Designing a minibinder against heme-degrading monooxygenase HmoA

The target was heme-degrading monooxygenase HmoA from Actinomycetota.

Target sequence: MIVEHAELTVEAGREREFAEVFGKAREVLAEADGFRWAELLQGVERPGVFLLLVCWDSVEAHMVGFRQSEPFARWRALVGPFFAEPPAVEHFHELGARFSG

Starting binder: GYKALAEKFLEALKGEGGFTEASNEFEEIYTRAYELESLEDARELAEAFKELAEKAKDPKKKRTFRQLYTLAKLRAKRLQ

Backbone model:
């Protein structure tokens, strides 16, 4: 499994609205084949920057399957208007369970 | 072709006024890269994005070009 790491820069002043819309958008994202889980984080030092983590079966499931799917069109329509610039995306191998202290 | 699209995307990202246009062009490049029918063309596009990633100074642009490099390589793999 692969974790998508997407840095999202949201237009200034629209951060709260984006977070609210994401509640709907995550349901659309969850319809995608190969989707496992997602988590949205907001920057502390940079509150206009969000980190979207999405676990996919594979990089191809994300970059080809999802992006060519009907759910992607709906997802982009919901979240795309908030982006001040294109998302910056990388993928990481998941190496193990979370640690806790 | 597609190499020219990659360079057009880079030029749009350099300009502040071209941000929305750069986003639209990213989606066009994304679509065009996966529609390639030639293994040689897919490999050539992958190398173009790799070079753009290496030359880019902005970390966000580097990641964007690396993402497009990955897509072109996935296409090349499918064409093998």
């Amino acid at each position: 499994m692969i974790v998508e790491h997407a840095e999202l820069t949201v237009e200034a002043g629209r951060e709260r609205e984006f977070a609210e819309v994401f509640g709907k958008a995550r349901e659309v994202l969850a319809e995608a084949d190969g989707f496992r889980w997602a988590e949205l984080l907001q920057g502390v030092e940079r509150p206009g920057v969000f980190l979207l983590l999405v676990c996919w079966d594979s990089v191809e499931a994300h970059m080809v399957g999802f992006r060519q799917s009907e759910p992607f069109a709906r997802w982009r329509a919901l979240v795309g208007p908030f982006f001040a610039e294109p998302p910056a995306v990388e993928h990481f191998h998941e190496l193990g369970a979370r640690f806790s202290g | 072709g597609y190499k020219a699209l990659a360079e057009k995307f880079l030029e749009a990202l350099k300009g502040e006024g071209g941000f929305t246009e750069a986003s639209n062009e990213f989606e066009e490049i994304y679509t065009r890269a996966y529609e390639l029918e030639s293994l040689e063309d897919a490999r050539e596009l992958a190398e173009a994005f790799k070079e753009l990633a290496e030359k880019a100074k902005d970390p966000k642009k580097k990641r964007t070009f690396r993402q497009l490099y990955t897509l072109a390589k996935l296409r090349a793999k499918r064409l093998q």

All structures and all effects on binding were computed rather than measured.

1. The F19→N and R78→V replacements were predicted to leave affinity about unchanged. Asparagine kept only the A84 contact from phenylalanine's packing along the target's A84–P86 loop, and valine gave up a salt bridge to target E60. Those contacts appeared dispensable here, but the starting design remained the parent.

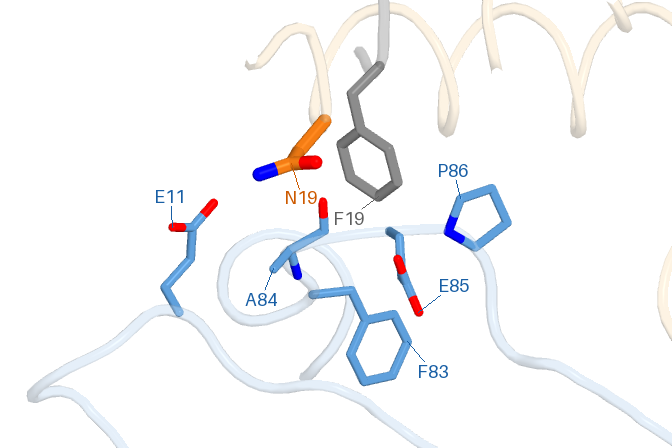
F19→N beside target E11 and F83–P86, with the old side chain gray, the new one orange and target residues blue. Here and below, any dashes link polar atoms that lie close in one sampled model; a bond that most other predictions lack is treated as absent in the text.

2. The Y34→R, K60→R mutant was a predicted regression from the parent. Y34 had hydrogen-bonded to target E60 and packed against target V64, while K60 had formed salt bridges with target E7 and E85. The mutant could not be placed reliably, leaving the cause unresolved.

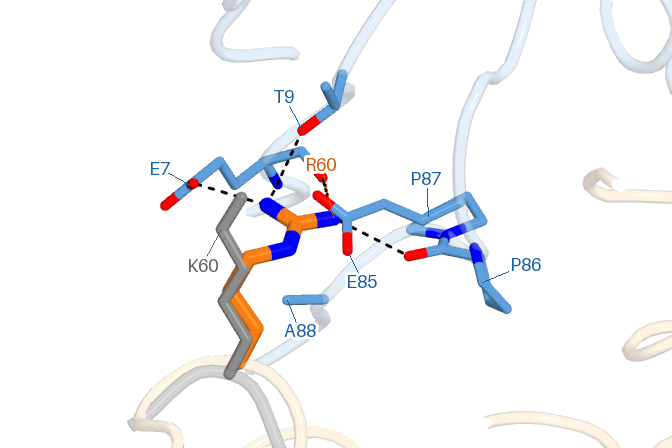
K60→R near target E7, T9 and E85–A88.

3. The Y34→N, T64→Q, Q67→Y mutant was expected to bind more tightly and became the parent. N34 lost the hydrogen bond to target E60, but Q64 reached the backbone of target P86 and packed against A88. Y67 added target H62 and H91 to glutamine's M63 and V89 contacts. The larger helix 4 side chains plausibly outweighed the loss.

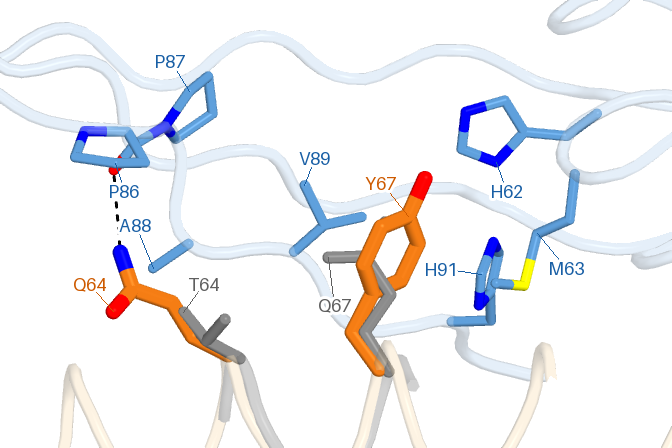
Q67→Y and T64→Q with target H62, M63, P86–V89 and H91.

4. For F19→L with L71→A, the computed effect was favorable, and both were kept. L19 retained only A84 of the target's F83–P86 stretch, and A71 scarcely reached target M63. Meanwhile, binder F9 and F26 gained packing against target P86, suggesting that smaller side chains let the binder settle differently.

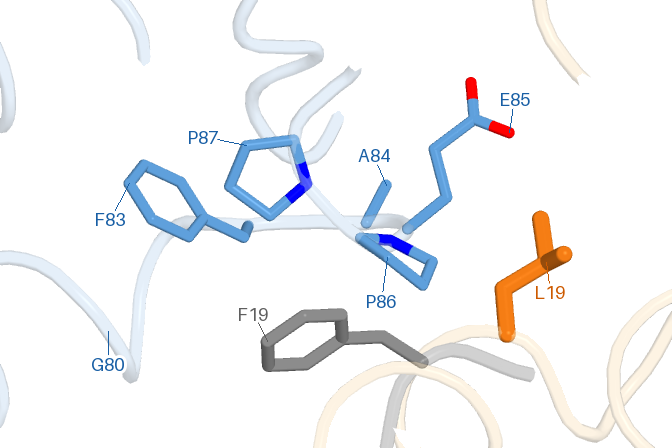
F19→L beside target G80 and F83–P87.

5. The F9→I and Y67→S replacements sharply reduced predicted affinity. F9 had rested against target P86, while Y67 had covered target H62, M63 and V89 and hydrogen-bonded to R67. No dependable binding arrangement emerged, perhaps because too much aromatic packing had been removed.

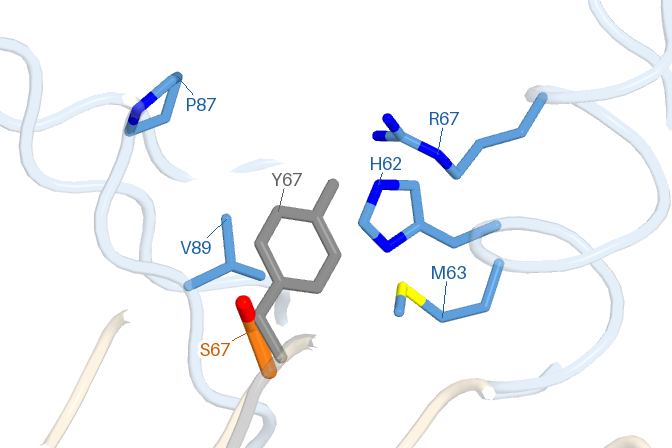
Y67→S among target H62, M63, R67, P87 and V89.

6. The Y30→D, L74→K mutant fell far below the parent in predicted binding. Y30 had hydrogen-bonded to the backbone of target M63, and both original side chains had packed against that methionine. Charges probably suited this nonpolar patch poorly, although the modelled complex was too uncertain to show it.

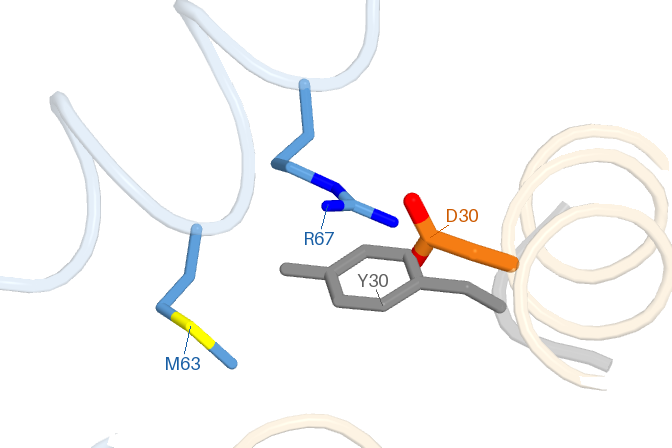
Y30→D laid onto the parent's pose, with target M63 and R67.

7. The L19→F, Y67→Q mutant was expected to bind much more weakly. F19 added a contact with target E85, but Q67 kept only target V89, losing H62, M63 and R67. Removal of the tyrosine ring seemed the likelier cause, though neither reversal was tested alone.

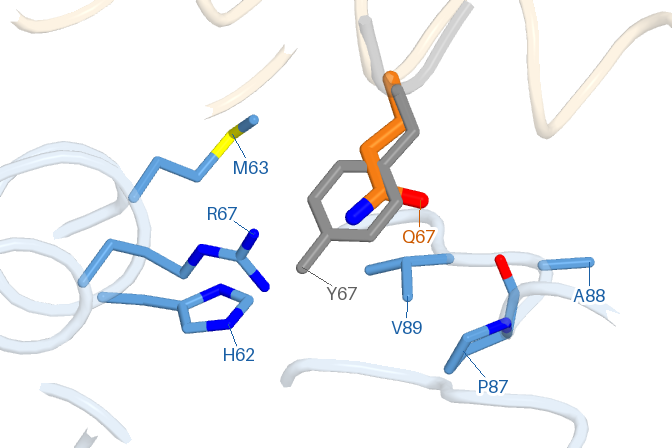
Y67→Q with target H62, M63, R67 and P87–V89.

8. For I29→A with K60→R, the computed effect was unfavorable. R60 preserved the salt bridges to target E7 and E85 and added hydrogen bonds to the target backbone, so the contacts did not explain the decline. Position 29 had no lasting target contact, and its isoleucine may have supported the binder's fold.

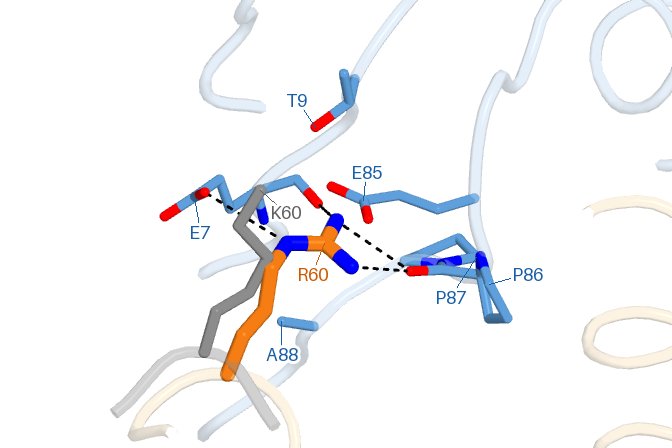
K60→R beside target E7, T9 and E85–A88.

9. The T20→K replacement enhanced predicted affinity and was carried forward. Threonine had made no consistent contact, whereas the longer, positively charged lysine reached from helix 2 to form a salt bridge with target E11. As the only change, it earned the credit, probably through that pairing.

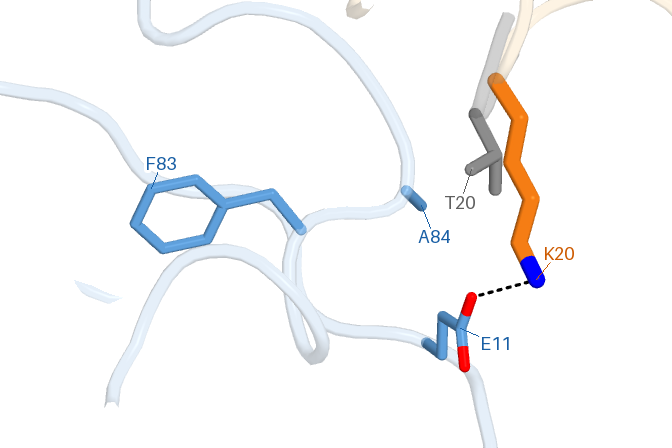
T20→K with target E11, F83 and A84.

10. The F9→Y mutant was a predicted step back from the parent. Either ring packed against target P86. Elsewhere, binder K60 gained a salt bridge to target E7 but approached the like-charged target R46, and binder Q64 lost a hydrogen bond to target E85. These indirect shifts offered only a tentative explanation.

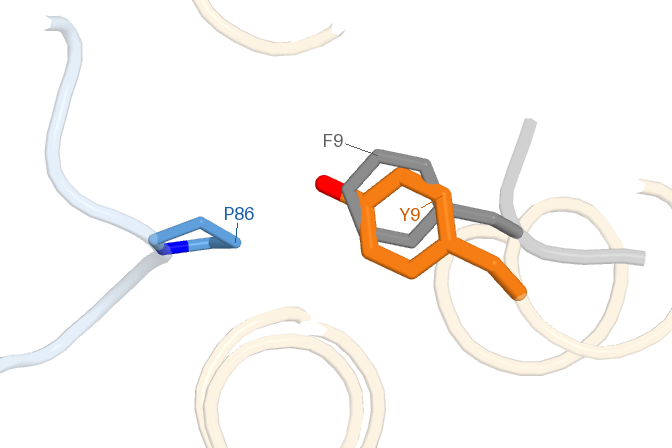
F9→Y beside target P86.

11. The S23→L, R66→K mutant was expected to bind far more weakly. Both original residues had only grazed the target, and K66 made no regular contact. L23 packed against target P86, while binder F9 and L13 lost their hold on it. The bulkier leucine may have displaced them.

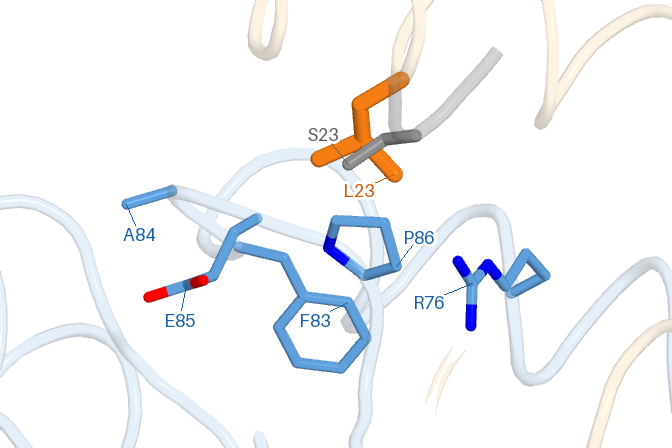
S23→L near target R76 and F83–P86.

12. For T31→D with K61→R, the computed effect was favorable, and the mutant became the parent. Neither position had engaged the target consistently before. D31 now formed salt bridges with target R67 and R76, and R61 with target E85. Both matched the local charge, so either could have contributed.

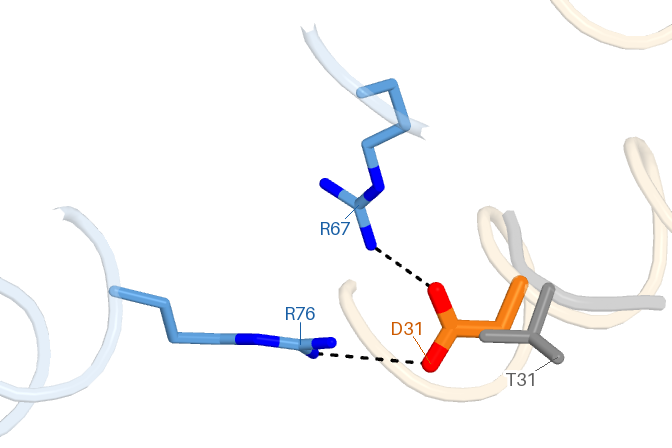
T31→D with target R67 and R76.

13. The F9→Y and A12→L replacements raised predicted affinity and were both retained. Position 9 still lay against target P86, and position 12 stayed out of steady contact, so the interface gave no explanation. Since F9→Y alone had fared worse in mutant 10, L12 or the intervening replacements may have altered its setting.

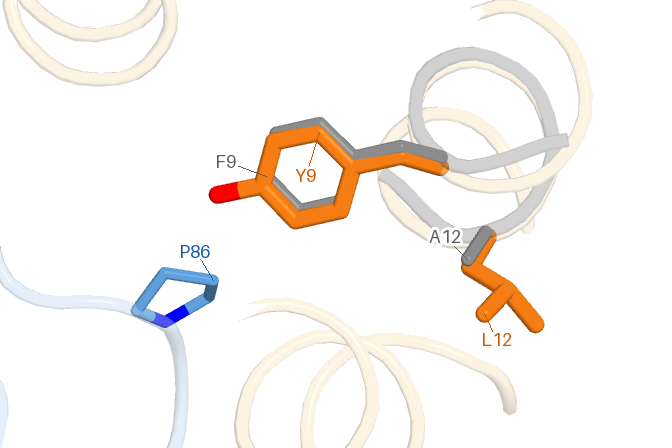
F9→Y and A12→L with target P86.

14. The A22→Y, A71→M mutant was a large predicted regression. Y22 met target P86 as alanine had, and M71 still only brushed target M63. Although binder K60 gained contacts, S23, F26 and E27 lost interactions with target E85, P87 and R67, respectively. Added bulk may have shifted helix 2.

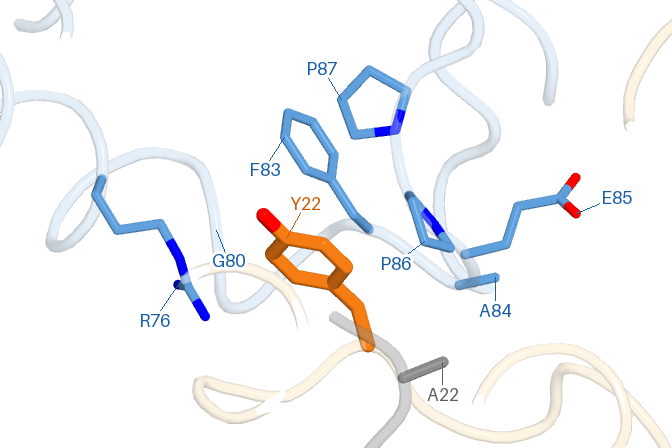
A22→Y with target R76, G80 and F83–P87, the old binder laid onto the new pose.

15. The E27→W mutant was expected to bind more weakly. Tryptophan packed against target F72, R76 and F83 but forfeited glutamate's salt bridges to R67 and R76. Beside these arginines, negative charge apparently mattered more than extra nonpolar surface.

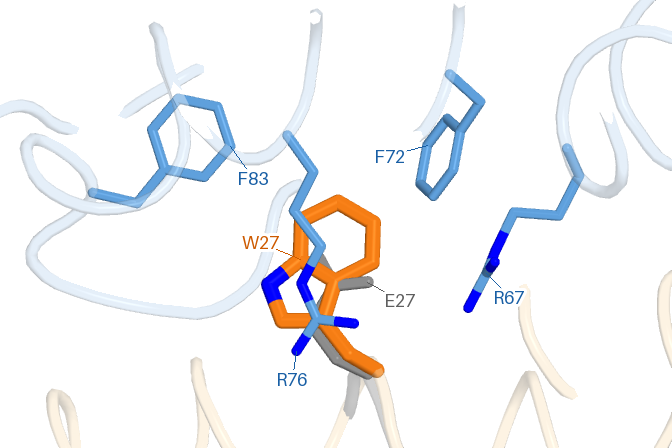
E27→W among target R67, F72, R76 and F83.

16. For Q64→K, Y67→L and R78→L together, the computed effect was strongly unfavorable. Q64 had hydrogen-bonded to the backbone of target P86, Y67 had covered target H62, M63 and V89, and R78 had lain against target V64. Without a trustworthy model of the complex, the loss could not be traced to any one replacement.

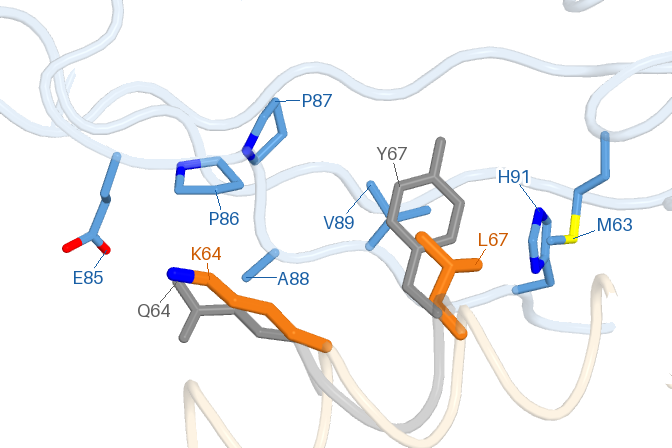
Y67→L and Q64→K with target M63, E85–V89 and H91.

17. The L13→K and E27→A replacements greatly reduced predicted affinity. K13 hardly reached target P86, where leucine had packed. A27 lost the salt bridges to target R67 and R76, and binder D31 also lost its bridge to R67. Poorer packing and poorer charge pairing could both have contributed.

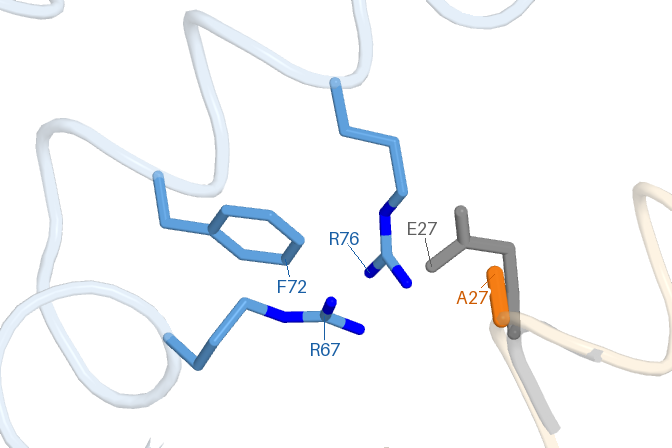
E27→A beside target R67, F72 and R76.

Mutant 13 was the best design overall, with a confidently modelled interface and far better predicted binding than the start. It carried F9→Y, A12→L, F19→L, T20→K, T31→D, Y34→N, K61→R, T64→Q, Q67→Y and L71→A.

Final binder: GYKALAEKYLELLKGEGGLKEASNEFEEIYDRANELESLEDARELAEAFKELAEKAKDPKRKRQFRYLYTAAKLRAKRLQ

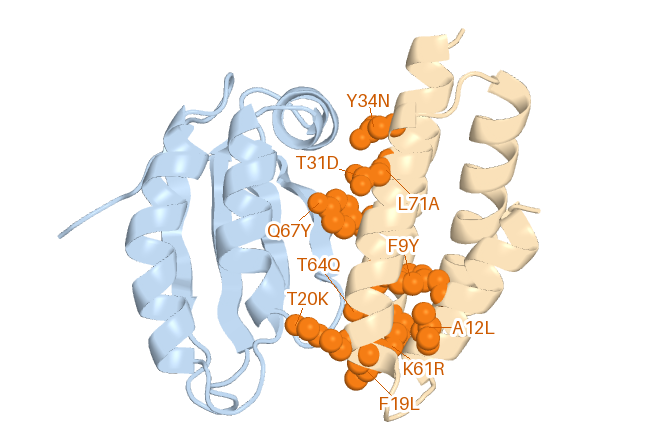
The final complex, with the target pale blue, the binder pale orange and side chains that differ from the start as orange spheres.

Against this target, the predictions favored matched charges around nonpolar packing. Acidic binder residues at 27 and 31 faced target R67 and R76. Basic ones paired with the target's glutamates: K20 with E11, K60 and R61 with E85, and R63 with E7. Single replacements supported the choices at 20 and 27 most directly.

For packing, the favored design set aromatic Y30 and Y67 and aliphatic L74 against target M63. Binder Y9, L13, A22 and F26 surrounded target P86, whose backbone hydrogen-bonded with binder Q64. The predictions argued against bulky residues at binder positions 22 and 23, charges at 13, 30 and 74, and loss of the ring at 67, although each of these warnings came from mutants with more than one replacement.